Side-chain changes in an antibody Fv modelled against a Rosistilla polyhydroxyalkanoic acid system protein

Target, the polyhydroxyalkanoic acid system protein (PHA_gran_rgn) of Rosistilla, possibly a single domain of it: MPKVNSQVTNTLGKEKAKEKLDYMAERMERDYGDKVKNMQRVWEEDTLTISFEAMGFKIKSLLSVSEDVVDVESQLPLAAMPFKGMVQTRMVDTLQKMLS

Starting heavy-chain and light-chain variable domains: VH: DVQLQESGPSLVKPSQTLSLTCSVTGDSVSNTPWSWIRKFPGNRLEYMGYVFSPDLPDYNPSLKSRISITRDTSKNQYYLDLNSVTTEDTATYYCANINTEYWGQGTLVTVSA VL: DIVLTQSPATLSVTPGNSVSLSCRASQSIEIYLHWYQQKSHESPRLLIKYASTLESGIPSRFSGSGSGTDFTLSINSVETEDFGMYFCQQVYVFPLTFGGGTKLEIK

Predicted structure:
Amino acid sequence: MPKVNSQVTNTLGKEKAKEKLDYMAERMERDYGDKVKNMQRVWEEDTLTISFEAMGFKIKSLLSVSEDVVDVESQLPLAAMPFKGMVQTRMVDTLQKMLS
Amino acid sequence: DVQLQESGPSLVKPSQTLSLTCSVTGDSVSNTPWSWIRKFPGNRLEYMGYVFSPDLPDYNPSLKSRISITRDTSKNQYYLDLNSVTTEDTATYYCANINTEYWGQGTLVTVSA
Amino acid sequence: DIVLTQSPATLSVTPGNSVSLSCRASQSIEIYLHWYQQKSHESPRLLIKYASTLESGIPSRFSGSGSGTDFTLSINSVETEDFGMYFCQQVYVFPLTFGGGTKLEIK
Repeated sequence: MPKVNSQVTNTLGKEKAKEKLDYMAERMERDYGDKVKNMQRVWEEDTLTISFEAMGFKIKSLLSVSEDVVDVESQLPLAAMPFKGMVQTRMVDTLQKMLS
Repeated sequence: DVQLQESGPSLVKPSQTLSLTCSVTGDSVSNTPWSWIRKFPGNRLEYMGYVFSPDLPDYNPSLKSRISITRDTSKNQYYLDLNSVTTEDTATYYCANINTEYWGQGTLVTVSA
Repeated sequence: DIVLTQSPATLSVTPGNSVSLSCRASQSIEIYLHWYQQKSHESPRLLIKYASTLESGIPSRFSGSGSGTDFTLSINSVETEDFGMYFCQQVYVFPLTFGGGTKLEIK
């Protein structure tokens, strides 16, 4: 399974970053609910797992929150491999805006 | 069953805009990205680009700002617009899903004065 | 862009014999290569996904191998319906690119 790994600087500290990420996940579910299917989000300690179906792809992302970084692992189906650059860029840009 | 069908003019004059429609049945254009590919005389294939919902296209750099791929979810169609065409744009144009598993029949577009 | 170089450009074969078609990538694309067949006046037909996985409905005389930069499509005991163009396509990075094709023709 293709994986895309990214790391984003966190200037907010762990607890504030976790609040922002949970809000982002809730906002995705609310704002794109008619275009995103089977949305699930689960916290395990400091790791948020988001999974959903969109645009014919089943996507799973693990966001591990630390005091000064957030590590992201996105798991993509094989068919999404040539587009992983777009996925990574959009994920990083979104997270950078939220965590700064 | 997913089916794709291209429609549009078969002849376009140089400097005009080439406009094609892909009609999709068996899936929704809002569920998956959809793409355009063309085949030149001499059998060279070129992936032109795709449109990624909700309006995030990604285009082959070789086409620069000449290309636009859009969609209309209410009609379950997506479109190709290629501006400022020349005879070098003469090709068979195919619509396809993003991973090119399903292809339309193709439509030959000739660019000629 | 990743360049795919197919060889030979034309391959003449007597039905019943076996052939191999080559596709070489300008950089590693791991296993992210597809093979297509296109007969005259038809759309491309997917034969092999991810270097070696046979698409459903494709005869078992077709097989694919390779990884990294060097890939091979093999046709065991060519049949008359197999003549036509064969293209490789990389599905590793955008823009997706195709090889120049190999024409398989009757000897």

The site on the target is largely nonpolar. Helices supply Leu78, Ala79, Met81, Pro82, Phe83, Met86, Val87 and Arg90, a strand supplies Phe57, and loops supply Pro2, Lys35, Met55 and Gly56. Residues are numbered sequentially along each chain, not by an antibody convention. All structures and binding outcomes here are computed, not measured. Each trial starts from the best design so far and is compared with it.

Trial 1. Heavy-chain N31D is paired with light-chain Y92H. Asn31, in CDR-H1, makes backbone hydrogen bonds with target Met55 and Gly56, while Tyr92, in CDR-L3, rests on target Met81. By the model, the variant is much less likely to bind, and the starting design stays. No reliable pose emerges, so the new contacts are unknown. A more polar histidine may suit the methionine poorly, but this trial cannot separate the changes.

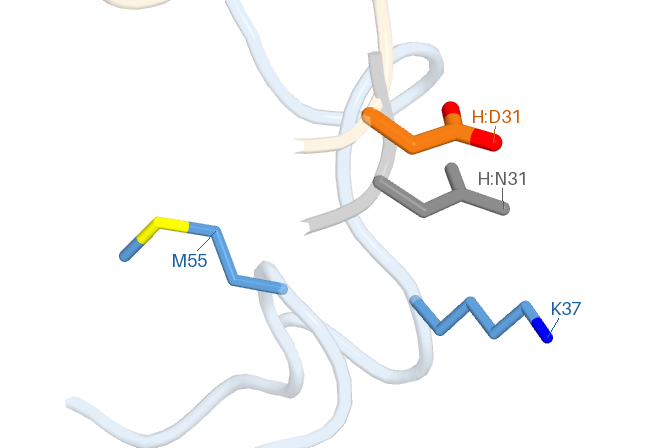
Heavy-chain N31D with target Lys37 and Met55; in the close-ups, the old side chain is gray, the new one orange and the target's residues blue. The close-ups each come from a single predicted structure, whose polar contacts are dashed; only those that persist from model to model count as bonds in the text.

Trial 2. Heavy-chain F52I and light-chain Y32V replace aromatic rings with branched aliphatic groups. Phe52 lies against target Met55 and Met86, and Tyr32 against target Leu78 and Met81. The model finds the variant less likely to bind, and it is set aside. The complex cannot be placed with confidence. Methionine packs well on aromatic faces, so either substitution may remove a useful surface.

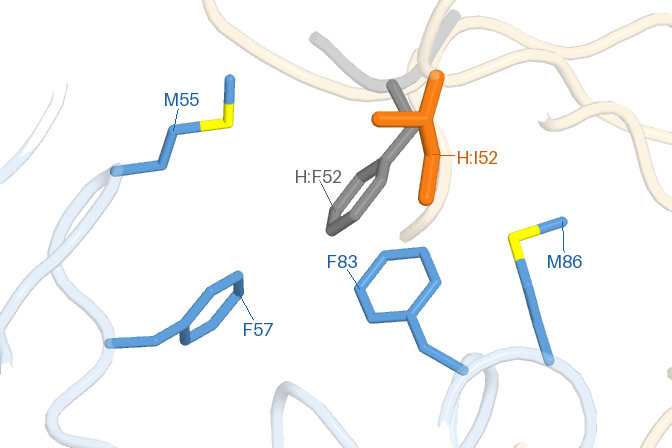
Heavy-chain F52I with target Met55, Phe57, Phe83 and Met86.

Trial 3. The changes are heavy-chain P54D and L56F, both in CDR-H2, and light-chain Y32F, in CDR-L1. Pro54 grazes target Lys35, Leu56 leans on target Arg90, and Tyr32 covers target Leu78 and Met81. This design is more likely to bind, by the model, and all three changes are carried forward. Asp54 has no steady contact, Phe56 stays on Arg90, and Phe32 keeps the tyrosine's partners. Heavy-chain Asp55 gains a hydrogen bond to Arg90 involving the backbone. A ring may suit the flat end of arginine, and a hydroxyl seems dispensable beside leucine and methionine, but no single change can take the credit.

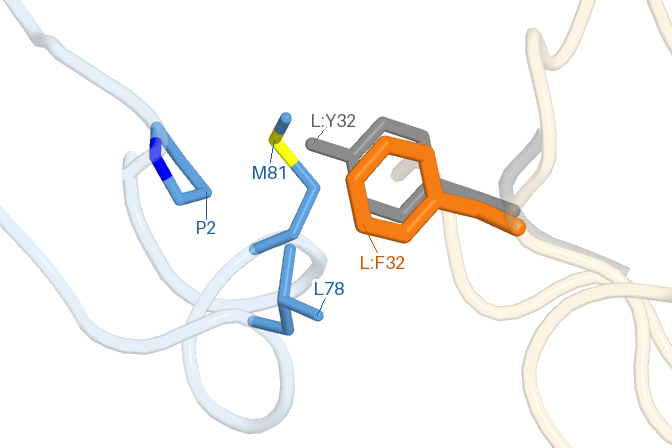
Light-chain Y32F with target Pro2, Leu78 and Met81.

Trial 4. Heavy-chain F56M accompanies light-chain F32L and Y92F. Beforehand, Phe56 contacts target Arg90, Phe32 contacts target Leu78 and Met81, and Tyr92 also meets Met81. The modelled likelihood of binding is about the same, so the trial 3 design is retained. Met56 reaches target Lys35 and Met86 as well as Arg90. However, Leu32 loses Leu78, Phe92 only brushes Met81 and Pro82, and the heavy-chain Asp55 hydrogen bond disappears. Gains and losses may cancel.

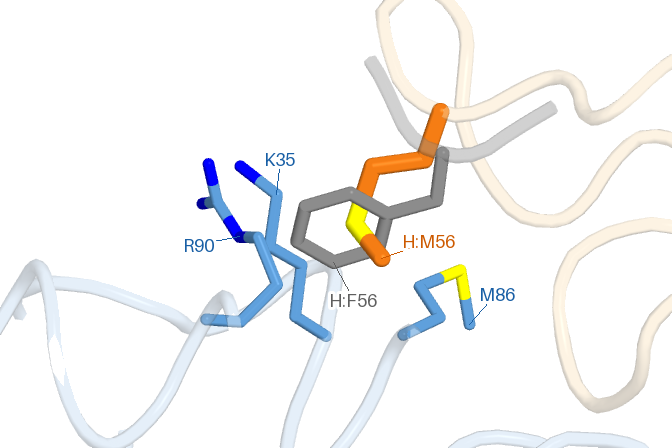
Heavy-chain F56M with target Lys35, Met86 and Arg90.

Trial 5. Heavy-chain N31D is made alone, where Asn31 has a backbone hydrogen bond with target Gly56. The model makes this design more likely to bind, and it becomes the best design so far. Asp31 forms a salt bridge with target Lys37. Heavy-chain Phe52 gains target Phe57 and Met86, while heavy-chain Tyr50 leaves Met86 and the Asp55 bond to Arg90 is lost. Charge pairing at the edge of the site is a plausible source of the gain. The result also points toward Y92H as the problem in trial 1, although the backgrounds differ.

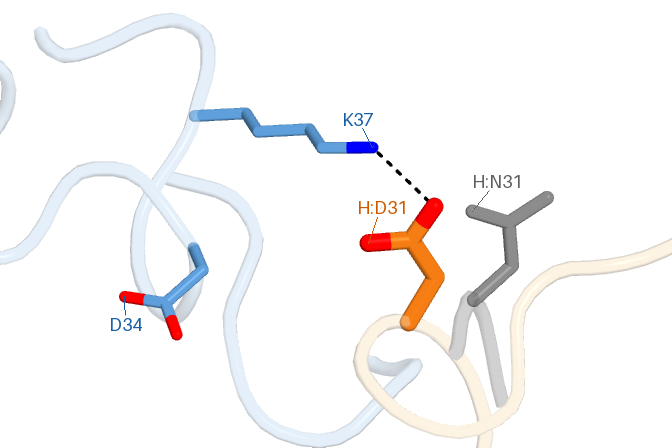
Heavy-chain N31D with target Asp34 and Lys37.

Trial 6. Heavy-chain P57K is combined with light-chain V93T. Both old residues are peripheral, Pro57 just reaching target Met86 and Val93 just reaching target Pro82. The pair leaves the design more likely to bind, by the model, and both changes are kept. Lys57 and Thr93 touch the same partners just as lightly. Nearby, heavy-chain Phe56 gains target Met55, and Phe52 gives up Phe57 and Met86. Removing the proline may let CDR-H2 settle differently, but the contacts do not clearly explain the improvement.

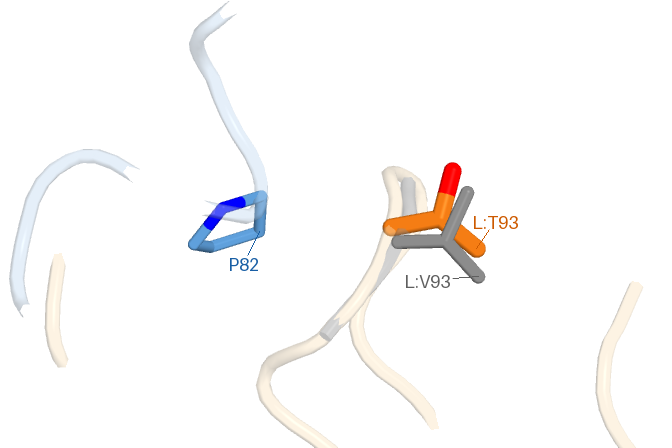
Light-chain V93T with target Pro82.

Trial 7. Heavy-chain F52A is tested with light-chain F32L. Phe52 now sits against target Lys35 and Met55, and Phe32 against target Leu78 and Met81. Binding becomes much less likely in the model, and the trial 6 design stands. Ala52 merely skims target Met86 and Arg90, and heavy-chain Phe56 also loses Met55. Heavy-chain Tyr50 regains Met86 and Asp54 forms a salt bridge with Arg90, evidently without compensating. Since Leu32 keeps its partners and appears in the neutral trial 4, the lost packing around Met55 is the likelier cause.

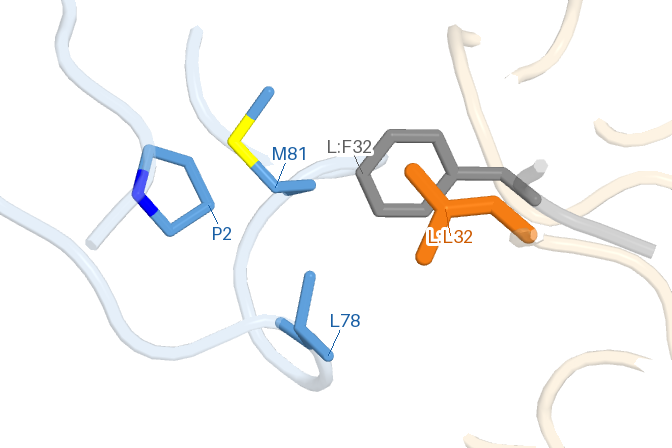
Light-chain F32L with target Pro2, Leu78 and Met81.

Trial 8. Heavy-chain S53D joins light-chain Y50W and T93Y. Ser53 has a glancing contact with target Lys35, as Thr93 does with target Pro82. Light-chain Tyr50, in CDR-L2, lies on target Leu78 and hydrogen-bonds to the backbone of Ala79. By the model, this combination is much less likely to bind, and it is not kept. Asp53 packs against Lys35, Tyr93 against target Lys84, and Trp50 against Leu78 and Ala79 without the hydrogen bond. Light-chain Phe32 adds target Pro2, and Tyr92 adds a backbone hydrogen bond to Lys84. The missing Ala79 bond may outweigh these additions, though the other changes could contribute.

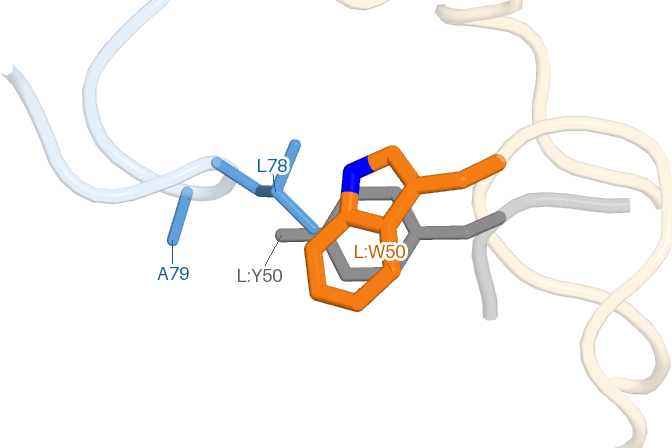
Light-chain Y50W with target Leu78 and Ala79.

Trial 9. Light-chain Y92H and F94Y both alter CDR-L3. Tyr92 contacts target Met81, while Phe94 lies on target Phe83 and shares a backbone hydrogen bond with Pro82. The variant is less likely to bind, according to the model, and is dropped. Both new residues preserve these contacts. Heavy-chain Asn99 picks up target Ala79, and heavy-chain Phe56 loses Met86. The contacts explain little, but added polarity against a nonpolar surface may carry a cost.

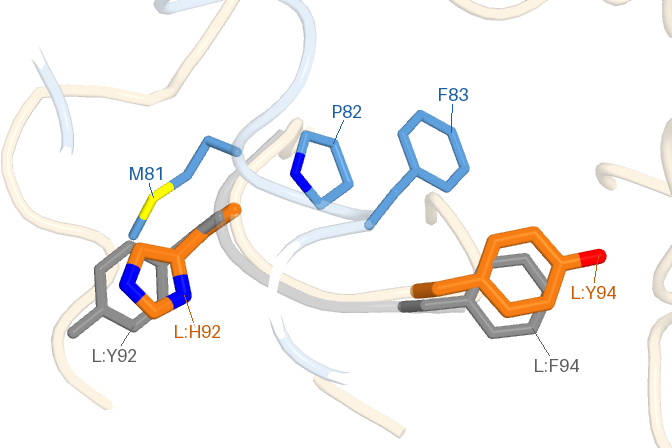
Light-chain F94Y and Y92H with target Met81, Pro82 and Phe83.

Trial 10. Heavy-chain F52Y and F56L are made with light-chain T93V. Phe52 contacts target Lys35 and Met55, Phe56 now spans target Met55, Met86, Val87 and Arg90, and Thr93 grazes target Pro82. The model rates the result less likely to bind, leaving the best design so far unchanged. Tyr52 keeps its partners, but Leu56 reaches only Lys35 and Met55. Val93 brushes Pro82 and Lys84, and light-chain Tyr92 gains a backbone hydrogen bond to Lys84. Lost coverage of the helix carrying Met86 to Arg90 is a plausible contributor.

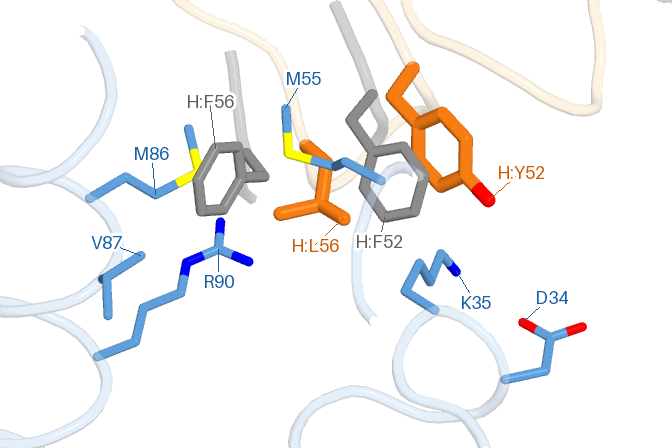
Heavy-chain F56L and F52Y with target Asp34, Lys35, Met55, Met86, Val87 and Arg90.

Trial 11. Heavy-chain F56L is paired with light-chain Y92H. Phe56 covers target Met55, Met86, Val87 and Arg90, and Tyr92 rests on target Met81. The computed likelihood of binding falls, and neither change is adopted. Leu56 loses Val87 but holds the rest, and His92 stays on Met81. Leucine may be too short to match the ring's coverage, although Y92H also appears in the unfavorable trials 1 and 9.

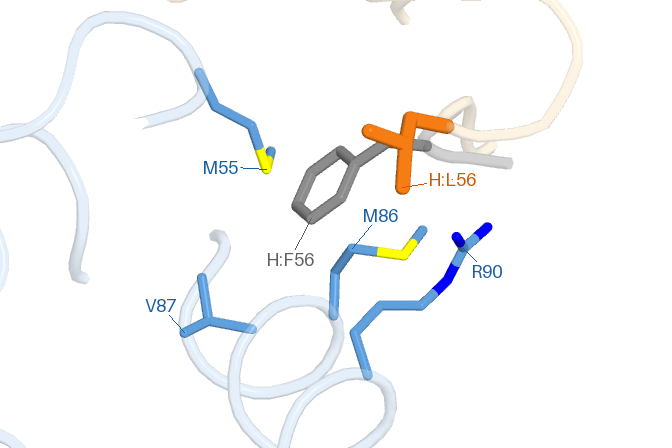
Heavy-chain F56L with target Met55, Met86, Val87 and Arg90.

Trial 12. Heavy-chain I98F enlarges a CDR-H3 residue that sits against target Phe83. With this change alone, the design is much less likely to bind, by the model, so Ile98 stays. Phe98 contacts Pro82 and Phe83, heavy-chain Phe56 also reaches Phe83, and light-chain Tyr92 packs and hydrogen-bonds with target Lys84. Light-chain Phe94, however, loses both its packing on Phe83 and its backbone bond to Pro82. The larger ring probably crowds the space around Phe83 and disrupts the fit of CDR-L3.

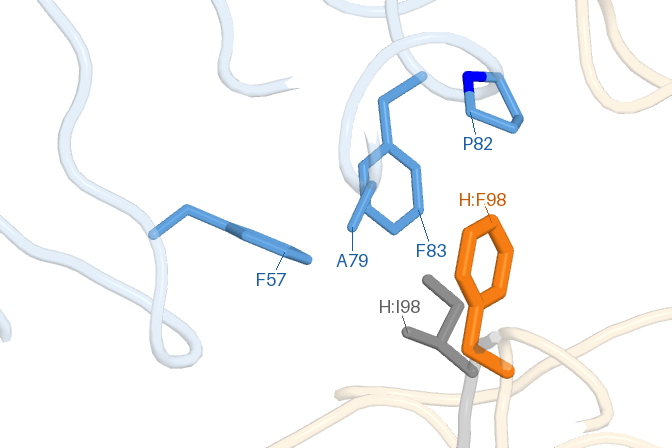
Heavy-chain I98F with target Phe57, Ala79, Pro82 and Phe83.

Trial 13. Heavy-chain F52Y adds a hydroxyl and light-chain Y92F removes one. Phe52 contacts target Lys35 and Met55, and Tyr92 contacts target Met81. In the model the variant is less likely to bind, and it is set aside. Both rings keep their partners, and Phe92 adds a backbone hydrogen bond to target Lys84, so the contacts do not account for the decline. F52Y is shared with the unfavorable trial 10 and Y92F with the neutral trial 4, which weakly implicates the added hydroxyl.

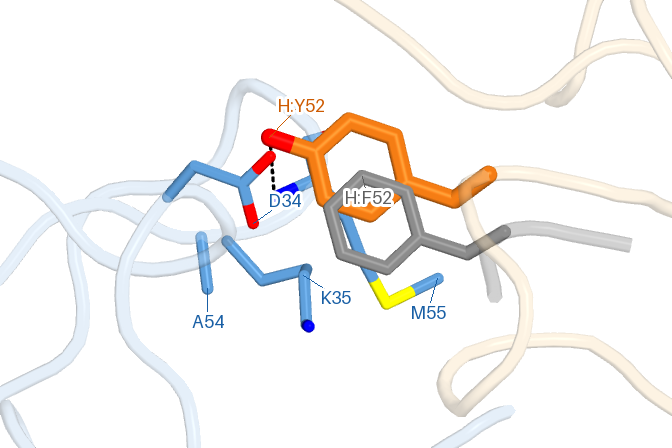
Heavy-chain F52Y with target Asp34, Lys35, Ala54 and Met55.

Trial 14. Light-chain T93P replaces a residue that makes only light contact with target Pro82. The model finds this design much less likely to bind, and Thr93 is retained. It yields no dependable pose. Proline restricts the backbone and lacks an amide hydrogen, so it may distort CDR-L3 right beside the bond between Phe94 and target Pro82.

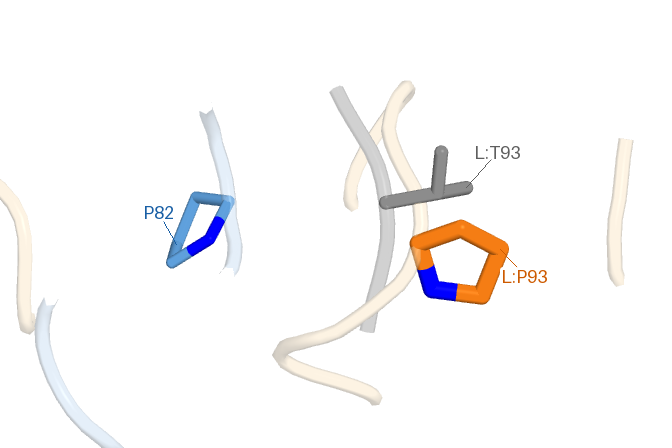
Light-chain T93P with target Pro82.

Trial 15. Light-chain Y50F removes the hydroxyl of a tyrosine that packs on target Leu78 and hydrogen-bonds to the Ala79 backbone. Modelled binding becomes much less likely, and the tyrosine stays. Phe50 still lies on Leu78, but the hydrogen bond is gone. Because nothing else is changed, that bond is the probable explanation, consistent with its loss under tryptophan in trial 8.

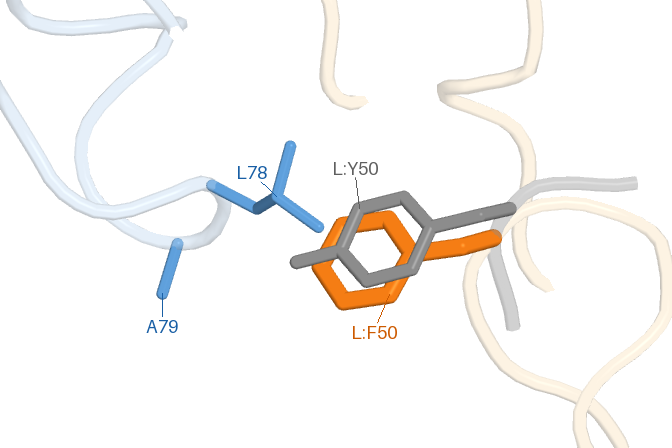
Light-chain Y50F with target Leu78 and Ala79.

Trial 16. Light-chain F94H replaces the ring that rests on target Phe83, at the residue whose backbone bonds to Pro82. By the model, the variant is much less likely to bind, and it is not adopted. No trustworthy pose is obtained. Histidine is smaller and more polar, and probably makes a poor partner for Phe83.

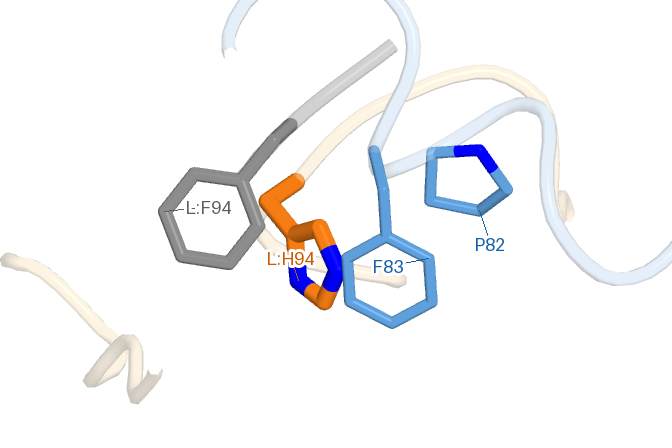
Light-chain F94H with target Pro82 and Phe83.

The best design overall is that of trial 6, carrying heavy-chain N31D, P54D, L56F and P57K and light-chain Y32F and V93T. By the model, it is much more likely to bind than the starting design, and its interface is predicted with moderate confidence.

Final sequences: VH: DVQLQESGPSLVKPSQTLSLTCSVTGDSVSDTPWSWIRKFPGNRLEYMGYVFSDDFKDYNPSLKSRISITRDTSKNQYYLDLNSVTTEDTATYYCANINTEYWGQGTLVTVSA VL: DIVLTQSPATLSVTPGNSVSLSCRASQSIEIFLHWYQQKSHESPRLLIKYASTLESGIPSRFSGSGSGTDFTLSINSVETEDFGMYFCQQVYTFPLTFGGGTKLEIK

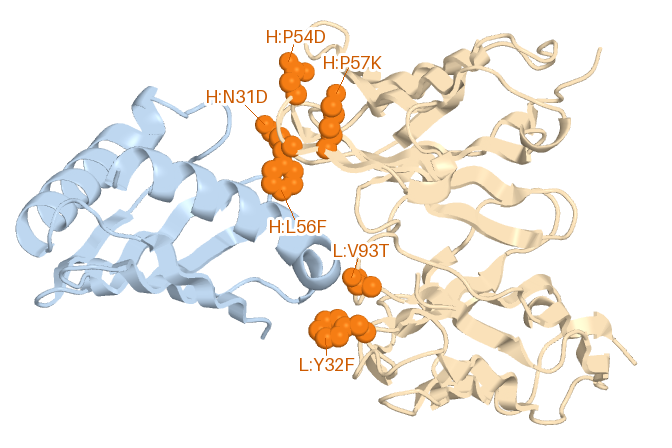
The whole final complex, with the target in pale blue, the binder in pale orange and the side chains that differ from the start as orange spheres.

For this target, the predictions favor closely fitted nonpolar packing, held by hydrogen bonds to the target's backbone. The single changes give the clearest guidance. Light-chain position 50 needs tyrosine, with its ring on target Leu78 and its hydroxyl available to Ala79. Light-chain position 94 favors phenylalanine against target Phe83, with its backbone bonded to Pro82. Heavy-chain position 98 favors isoleucine over a bulkier ring. Aspartate helps at heavy-chain position 31, although its salt bridge with target Lys37 is not among the final contacts.

The combined changes suggest, less firmly, phenylalanine at heavy-chain position 52 for target Lys35 and Met55, and a large hydrophobic residue at heavy-chain position 56 for Met55, Met86, Val87 and Arg90. They also suggest phenylalanine at light-chain position 32 and tyrosine at 92, around target Leu78 and Met81. Heavy-chain Pro33, Tyr50 and Asp58 and light-chain Leu96 complete the interface but are untested. The predictions disfavor a smaller side chain at heavy-chain position 52, histidine at light-chain 92 or 94, proline at light-chain 93, and new contacts gained at the expense of the hydrogen bonds to target Ala79 and Pro82.